Nanobody design against a bacterial GYD domain-containing protein

Target, possibly a single domain of the full protein: MATYTLLTHLTPDAVKSPTDMIRLEQAVADRIRKDCPEVRWLSSYAILGPCDYLDLFEAPDEMAAAKVAAIVRSFGHARTETWTAVPWERFKLVVATAA

Starting nanobody: QVQLVESGGGLVQAGGSLRLSCAASGFTISTANAYWYRQAPGKEREWVAAITYDGGNTRYADSVKGRFTISRDNAKNTVYLQMNSLKPEDTAVYYCNVNTLRLREPPDDYWGQGTQVTVSA

Modelled complex:
């Protein structure tokens, strides 16, 4: 299992009303829960910066992470970025072996 | 208030079978995907199996595929792991996890305290 960061950028037309946004996000979550059993959600944040949402999840590989991104994009409301994240303690072990 | 209790662990000879149960209280598991993890002494916790909230989809780690089966009974608020053809390398503490994916909100994420499985050669 590896950690992935999903950044979501809503399209300019994505927000028609608060109610529509809530329904859309629930539908996206339902699809991920149904189609991606191997993915375990860690945290979610609304970002007051260069993106709208930041989500962290665990998945067994990059194909599972790509499937999550594809589901989010399939709703037509957003573009996404997916980043591999390595916990700092594990990253320190990699650095130690590179010296 | 939320509690997951694993049971069904024990000592078994290689090639044997065990069935683990994870009973939930204080939480309705039909809203959550469920997982089994395991941790051998001195190793990191590793993912074993996953099942969707409705039981419609399952996934397995390569090391257990074909030998282990995850299932759930939402009416009993319980998740199961049937472990067949057990090997000494399956020896670990097995943990149940349930996770409610919620976008834009913190997920519910609950862990059991674990049950020991020991497979002798």
């Amino acid at each position: 299992m590896a950690t992935y960061t999903l950044l979501t950028h809503l399209t300019p037309d994505a927000v028609k009303s608060p109610t529509d946004m809530i329904r859309l996000e629930q539908a996206v979550a339902d699809r991920i829960r149904k189609d991606c059993p191997e993915v375990r959600w860690l945290s979610s944040y609304a970002i007051l910066g260069p993106c709208d949402y930041l989500d962290l999840f665990e998945a067994p590989d990059e194909m599972a992470a790509a499937k999550v991104a594809a589901i989010v994009r399939s709703f037509g409301h957003a573009r996404t970025e997916t980043w591999t994240a390595v916990p700092w303690e594990r990253f320190k072990l990699v650095v130690a072996t590179a010296a | 208030q939320v509690q997951l209790v694993e049971s069904g662990g024990g000592l078994v000879q290689a090639g044997g079978s065990l069935r683990l149960s994870c009973a939930a209280s204080g939480f309705t598991i039909s809203t959550a995907n469920a997982y089994w993890y395991r941790q051998a002494p001195g190793k990191e916790r590793e993912w074993v199996a996953a099942i969707t909230y409705d039981g419609g989809n399952t996934r397995y780690a390569d090391s257990v595929k074909g030998r282990f089966t995850i299932s759930r009974d939402n009416a009993k608020n319980t998740v199961y792991l049937q472990m067949n053809s057990l090997k000494p390398e399956d020896t670990a503490v097995y943990y149940c996890n349930v996770n409610t994916l919620r976008l834009r909100e913190p997920p519910d994420d609950y862990w059991g305290q674990g049950t020991q499985v020991t497979v002798s050669a």

The site ran from a target helix bearing Glu25, Ala29, Ile32, Arg33 and Lys34, through a loop with Pro37 and Glu38, into a strand with Arg40, Trp41 and Leu42. Every structure and binding effect described here was predicted by computation, never measured. Residues are numbered sequentially along each chain, without an antibody numbering scheme. Each round applied swaps to the reference, the best binder so far, and was compared with it.

1. The first round made p.Arg104Tyr in CDR3, where the arginine lay against target Glu25 and Tyr53 and formed salt bridges with Glu25 and Asp55. The variant was level with the reference by the score and was not kept. Tyrosine touched target Thr8, Glu25 and Tyr53, and its backbone hydrogen-bonded to Asp55. The salt bridges thus seemed dispensable.

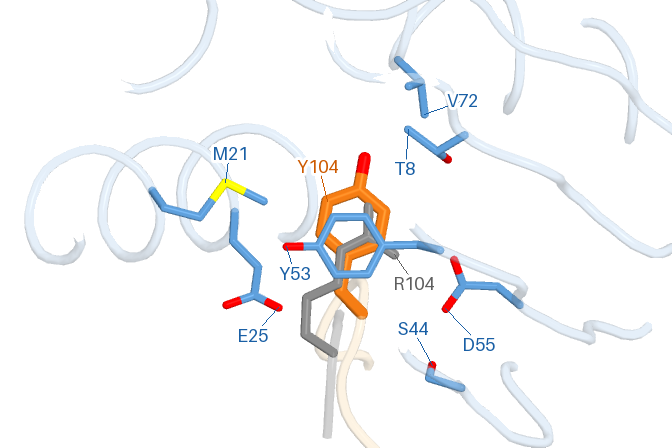
The p.Arg104Tyr swap near target Glu25, Tyr53 and Asp55, with the old side chain gray, the new one orange and target residues blue. Throughout, dashed lines are the polar contacts of just the one model drawn; the discussion ignores those that don't recur across predictions.

2. In CDR1, p.Tyr35Asp removed a ring that rested on target Val39 and Arg40 and hydrogen-bonded to the Val39 backbone. It outperformed in silico and became the reference. Aspartate only grazed target Pro37 and Glu38, but binder Asn33, Tyr37 and Ala50 gained contact with Pro37, Met1 and Glu38, respectively, while Tyr37 lost its hydrogen bond to Arg40. Removing bulk may have let neighboring residues settle closer.

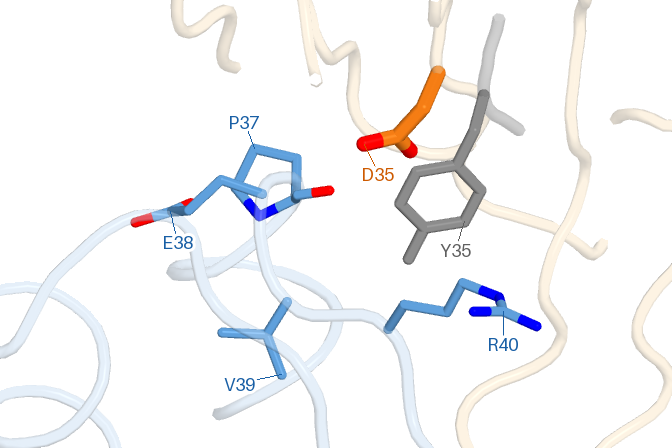
The p.Tyr35Asp swap beside target Pro37, Glu38, Val39 and Arg40.

3. Next came p.Arg102Ser, at a CDR3 residue that just brushed target Ser44. The score was essentially unchanged, and arginine stayed. Serine had only marginal contact with target Trp41, suggesting that this side chain contributed little.

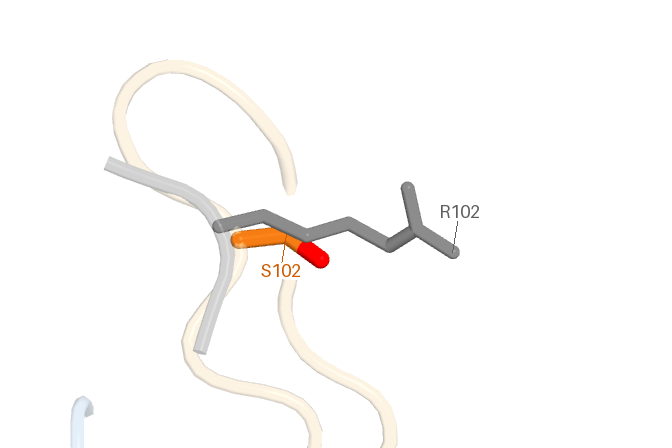
The p.Arg102Ser swap, with no target residue near enough to draw.

4. This round paired p.Ala50Gly in CDR2 with p.Pro107Arg in CDR3. Alanine had sat against target Pro37 and Glu38, and proline against Trp41 and Leu42. The pair was far inferior by the score and was dropped. No reliable complex emerged. Losing the methyl group or putting a long, charged chain against hydrophobic residues could each have been responsible.

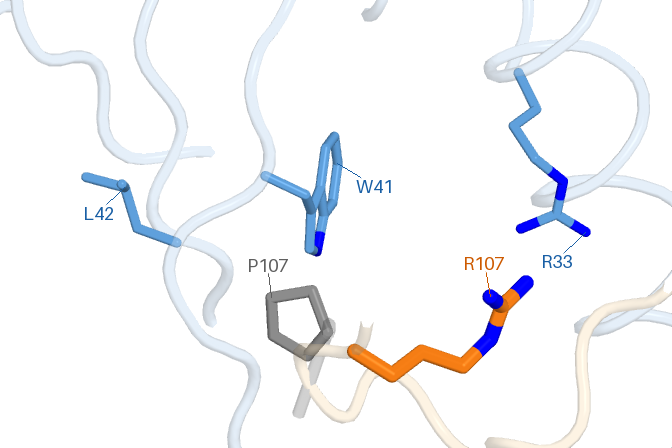
The p.Pro107Arg swap with target Arg33, Trp41 and Leu42.

5. Both p.Leu101Phe and p.Pro107Val fell in CDR3, where leucine contacted target Ile32, Arg33 and Trp41, and proline contacted Trp41 and Leu42. Superior by the score, this variant became the reference. Phenylalanine kept the leucine's partners and added Ala29, while valine retained only Trp41. The ring may have filled the hydrophobic patch between helix and strand more fully, although neither swap was tested alone.

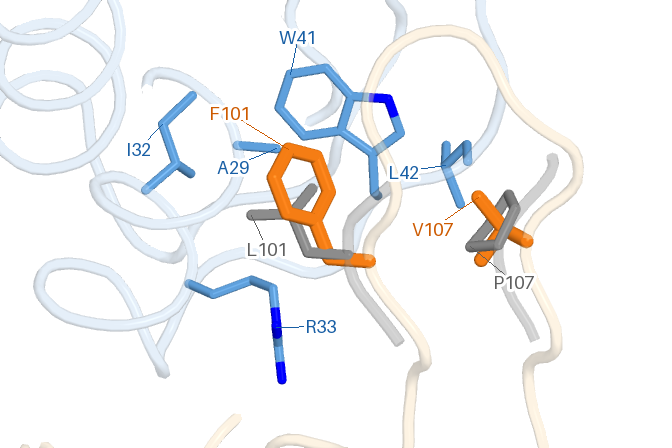
The p.Leu101Phe and p.Pro107Val swaps among target Ala29, Ile32, Arg33, Trp41 and Leu42.

6. The swaps p.Ala32Phe and p.Tyr53Thr changed a CDR1 alanine with no stable target contact and a CDR2 tyrosine lying against target Arg33. Together they underperformed badly in silico and were discarded. The binder could not be placed with confidence. Aromatic rings pair well with arginine, so losing one may have hurt, but so might the new bulk in CDR1.

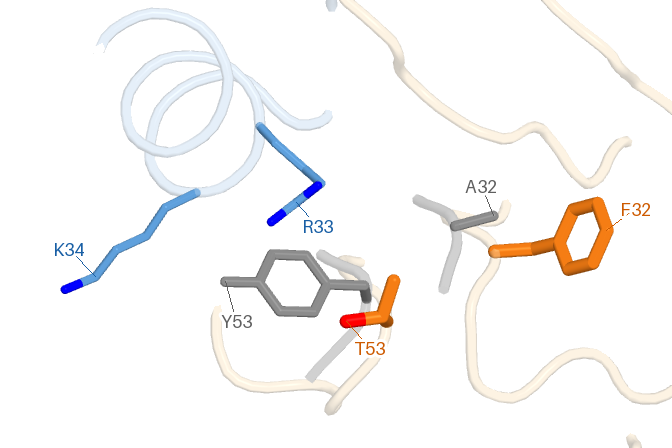
The p.Tyr53Thr and p.Ala32Phe swaps near target Arg33 and Lys34.

7. Here p.Ala32Phe was combined with p.Arg102Lys; neither old residue touched the target consistently. The result was inferior by the score and was set aside. The new residues made no lasting contact either, but binder Asn99 lost its contact with target Arg40 and its hydrogen bond to the Trp41 backbone. Since position 102 had tolerated serine, an indirect disturbance from phenylalanine seemed the likelier cause.

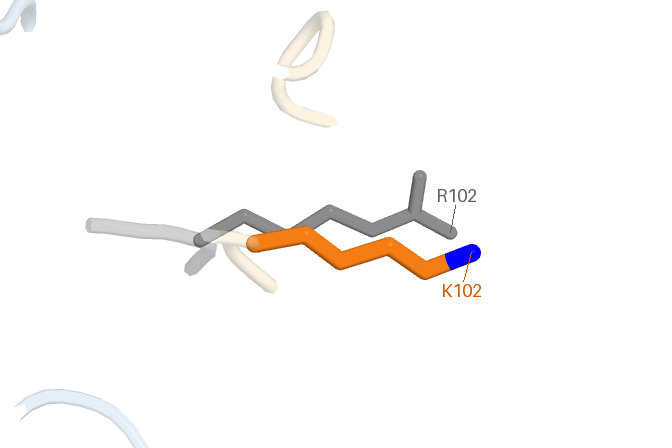
The p.Arg102Lys swap, with no target residue within drawing range.

8. On its own, p.Tyr53Leu replaced the CDR2 ring that leaned on target Arg33. It underperformed by a wide margin in silico and was not retained. Leucine hardly reached Arg33, and the backbone hydrogen bond from binder Thr31 to that residue disappeared. A branched aliphatic chain was apparently a poor substitute for the flat ring.

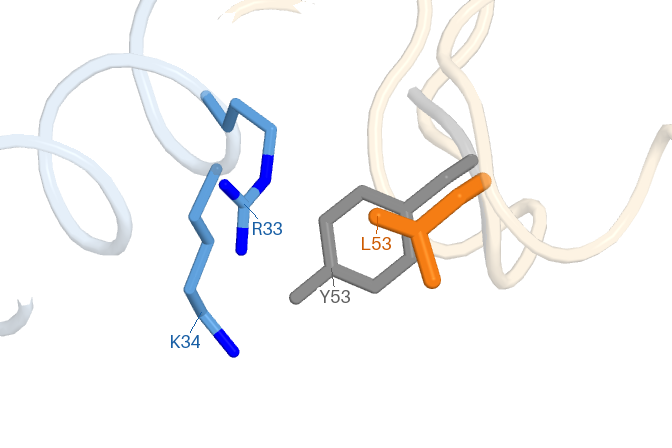
The p.Tyr53Leu swap next to target Arg33 and Lys34.

9. This round joined p.Ile51Gly, at a CDR2 residue skimming target Pro37, with p.Phe101Met, at the ring contacting Ala29, Ile32, Arg33 and Trp41. The variant was much inferior by the score, and the reference stood. Both new residues kept the old partners, while contact with target Pro37 shifted from binder Asn33 to Asn57, leaving the size of the drop unexplained. Position 51 usually faces a nanobody's core, so glycine may have loosened CDR2.

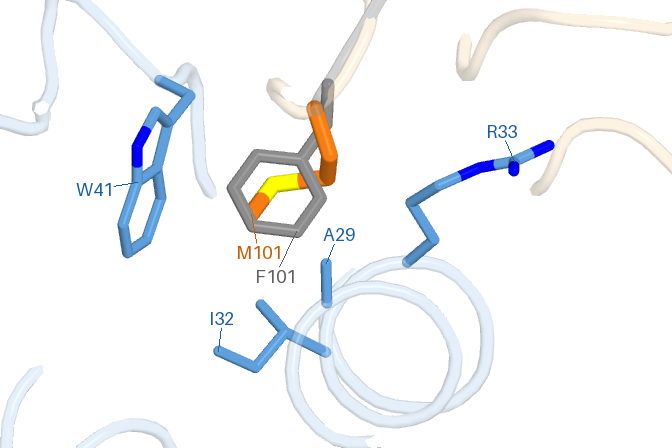
The p.Phe101Met swap among target Ala29, Ile32, Arg33 and Trp41.

10. Within CDR2, p.Tyr53Arg altered the partner of target Arg33, and p.Asn57Ile altered a residue hydrogen-bonded to the target's Lys34 backbone. In silico the pair underperformed severely and was abandoned. The prediction gave no dependable arrangement. Charge repulsion near target Arg33 and Lys34 was one plausible cause, and isoleucine's lack of a hydrogen-bonding side chain another.

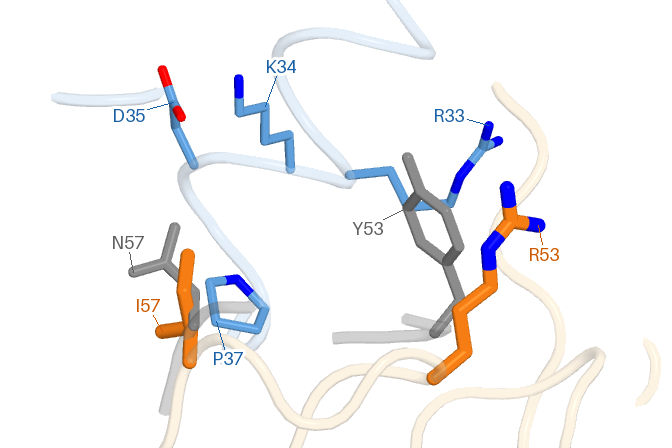
The p.Asn57Ile and p.Tyr53Arg swaps near target Arg33, Lys34, Asp35 and Pro37.

11. With p.Phe101Glu, an acid took the place of the ring set against target Ala29, Ile32, Arg33 and Trp41. The design was far inferior by the score, so phenylalanine remained. Glutamate held only Trp41, and binder Asn99 lost its hydrogen bond to that residue's backbone. A new salt bridge from binder Arg102 to target Asp30 came with a close approach to like-charged Arg33. The hydrophobic patch probably accommodated a charge poorly.

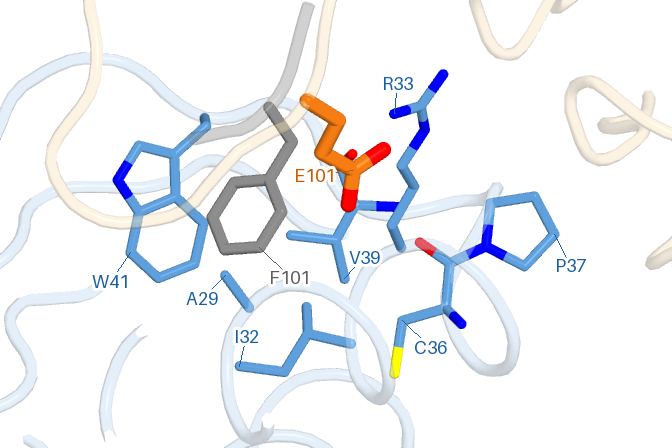
The p.Phe101Glu swap with target Ala29, Ile32, Arg33 and Trp41.

12. In this round p.Asp35Leu accompanied p.Arg102Lys. The aspartate lightly touched target Pro37 and Glu38, and the arginine had no persistent partner. The combination outperformed in silico and was carried forward as the reference. Leucine rested against Glu38, while lysine stayed clear of the target. Leucine probably mattered more, removing a negative charge near Glu38 without restoring tyrosine's bulk, though it was not tested alone.

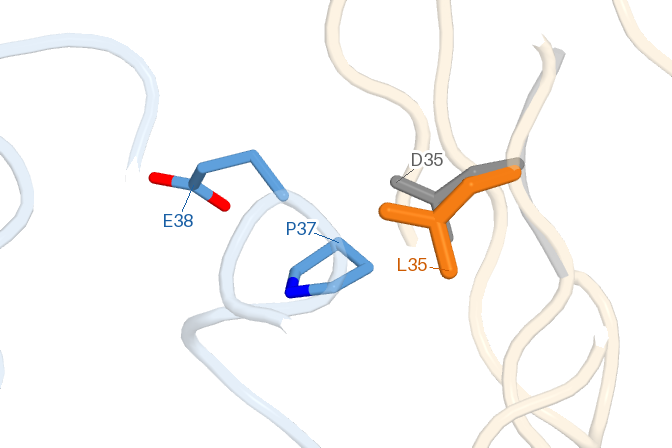
The p.Asp35Leu swap beside target Pro37 and Glu38.

13. The adjacent swaps p.Ile51Phe and p.Thr52Tyr brought rings into CDR2, where isoleucine grazed target Pro37 and threonine sat against Lys34 and Pro37. By the score the variant was greatly inferior, and it was dropped. Its placement on the target was uncertain. Either ring might have crowded the binder's core or the close fit around target Pro37.

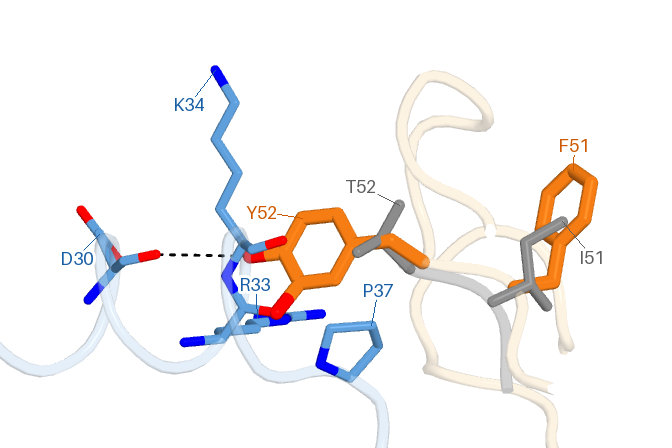
The p.Thr52Tyr and p.Ile51Phe swaps near target Asp30, Arg33, Lys34 and Pro37.

14. Next, p.Asn33Arg was made with the reversion p.Val107Pro. The CDR1 asparagine hydrogen-bonded to the backbone of target Arg33 and touched Pro37; the valine touched Trp41. The pair underperformed in silico and was not kept. The new arginine still touched Pro37 but bonded to the target backbone at Cys36 and Val39, proline met Leu42 instead of Trp41, and the backbone of binder Phe101 bonded to target Arg33. These exchanges did not clearly explain the decline.

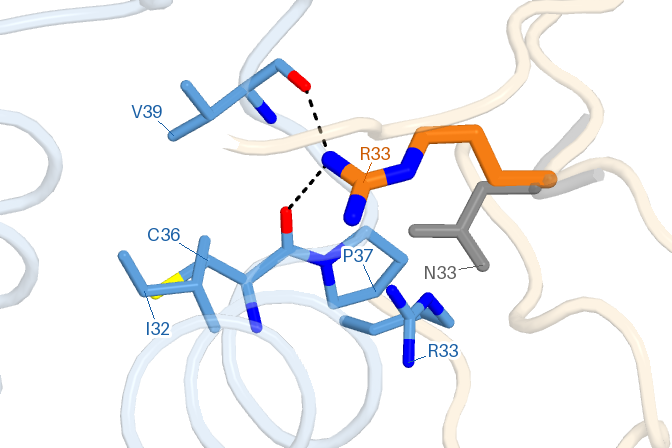
The p.Asn33Arg swap with target Ile32, Arg33, Cys36, Pro37 and Val39.

15. The single swap p.Ala50Gln lengthened the CDR2 side chain nestled against target Pro37 and Glu38. It proved far inferior by the score, and alanine stayed. No trustworthy binding geometry was predicted. The space against the target loop was probably too tight for a long, polar chain.

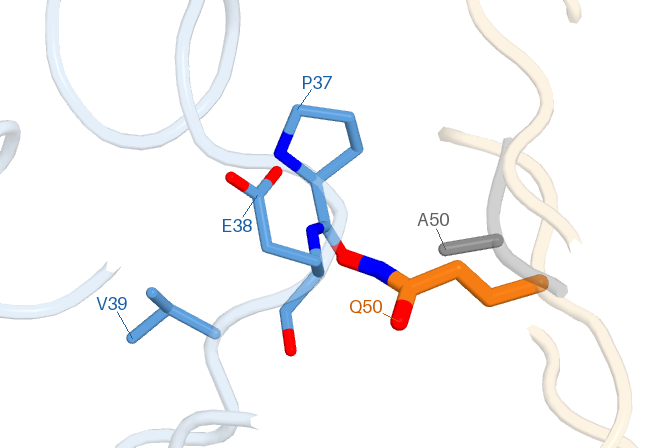
The p.Ala50Gln swap facing target Pro37, Glu38 and Val39.

16. In CDR3, p.Thr100Asp changed a residue at the fringe of target Arg33, and p.Phe101Pro changed the ring now contacting Ala29, Ile32 and Trp41. The variant matched the reference in silico without replacing it. Aspartate formed a salt bridge with target Arg33, and proline touched Ile32, Arg33 and Trp41. Binder Leu103 traded target Glu25 and Gln26 for Val28. The salt bridge may have offset a smaller, still nonpolar residue at 101.

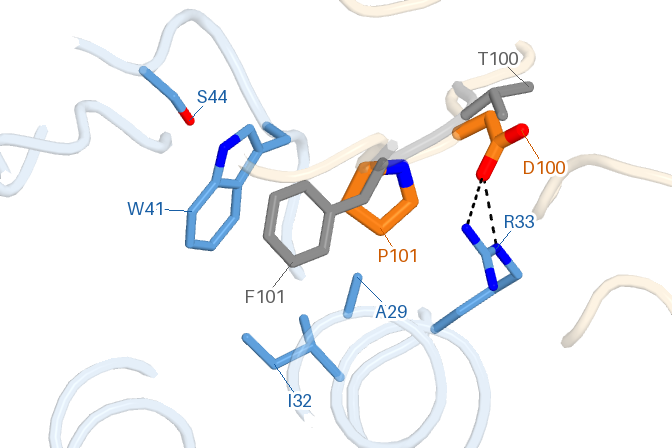
The p.Phe101Pro and p.Thr100Asp swaps near target Ala29, Ile32, Arg33 and Trp41.

17. This round combined p.Tyr53Gly, at the ring on target Arg33, with p.Leu103Gln, at a CDR3 residue lying across Ile22, Glu25 and Gln26. The score hardly moved, and the reference was unchanged. Glycine made no sustained contact and glutamine kept only Glu25, but hydrogen bonds appeared from binder Arg59 to the target's Asp35 backbone and from the binder's Phe101 backbone to target Arg33. These may have compensated; the ring at 53 was evidently not always required.

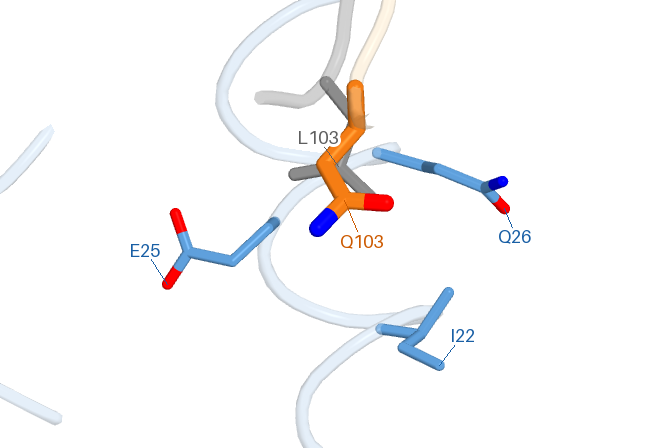
The p.Leu103Gln swap beside target Ile22, Glu25 and Gln26.

18. With p.Arg104Gly, CDR3 lost a side chain that by now only brushed target Tyr53. The variant was comparable by the score and was not adopted. Glycine had no regular target partner. Together with round 1, this suggested that position 104 carried little of the interface.

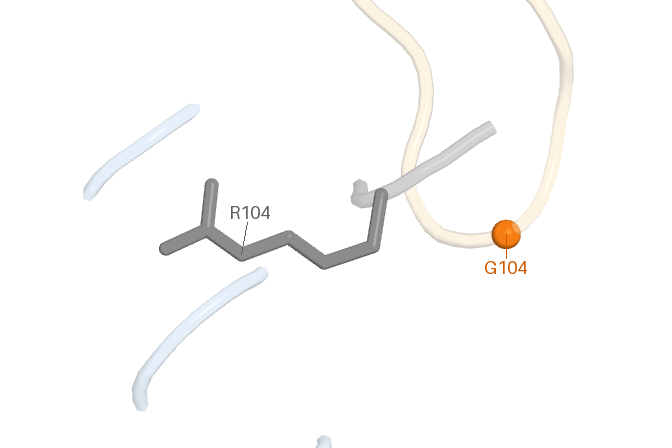
The p.Arg104Gly swap, with the old binder overlaid on the new pose and no target residue near enough to draw.

19. The swap p.Asp109Leu replaced a CDR3 acid that lay against target Arg40 and formed a salt bridge with it. It underperformed in silico, so aspartate was retained. Leucine still touched Arg40 but could not pair with its charge, and binder Asn99 lost its hydrogen bond to the target's Trp41 backbone. The salt bridge probably helped hold CDR3 along the strand.

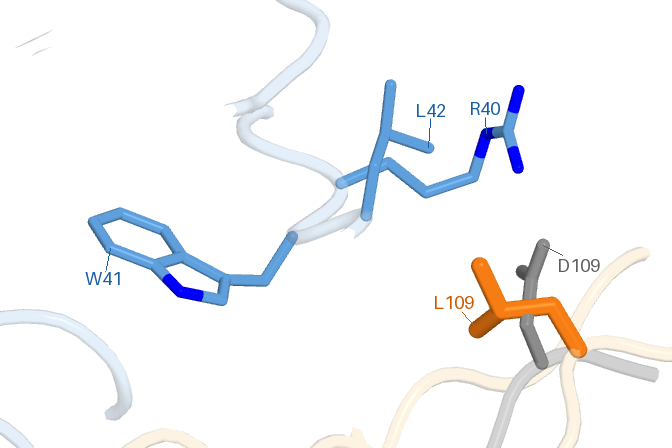
The p.Asp109Leu swap near target Arg40, Trp41 and Leu42.

The best design came from round 12 and carried p.Tyr35Leu, p.Leu101Phe, p.Arg102Lys and p.Pro107Val relative to the start. It was far superior to the starting nanobody by the score, with a confidently predicted interface.

Final nanobody: QVQLVESGGGLVQAGGSLRLSCAASGFTISTANALWYRQAPGKEREWVAAITYDGGNTRYADSVKGRFTISRDNAKNTVYLQMNSLKPEDTAVYYCNVNTFKLREPVDDYWGQGTQVTVSA

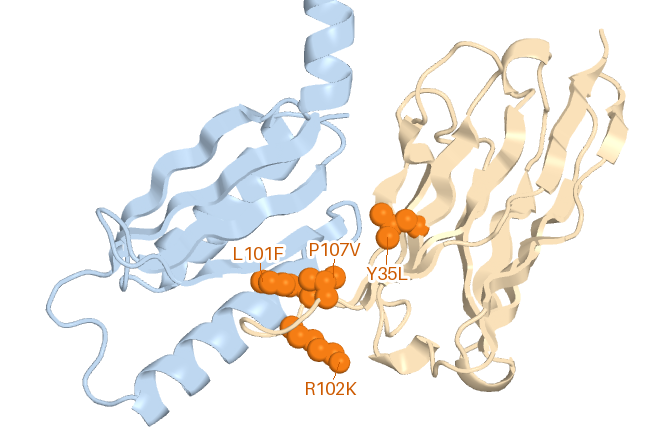
The whole final complex, with the target pale blue, the binder pale orange and side chains that differ from the start as orange spheres.

For this target, the predictions favored nonpolar cover for Ala29, Ile32 and Trp41, supplied by binder Phe101 with Val107 alongside. They favored an acid at binder position 109 opposite target Arg40, and weaker designs repeatedly lost the hydrogen bond from binder Asn99 to the Trp41 backbone. Around target Pro37 and Glu38, they favored a close fit from binder Ala50 and a residue smaller than tyrosine at 35, with leucine in the best design. That design also kept binder Asn33, Thr52 and Tyr53 against the end of the target helix and the following loop, although glycine at 53 was tolerated in one combination. Binder positions 102 and 104 appeared permissive.

The predictions argued against glutamate at binder position 101, glutamine at 50, and leucine at 53 or 109. Bulky residues at 32, 33, 51 and 52, and glycine at 50 or 51, also warranted caution, though these were tested only alongside other swaps.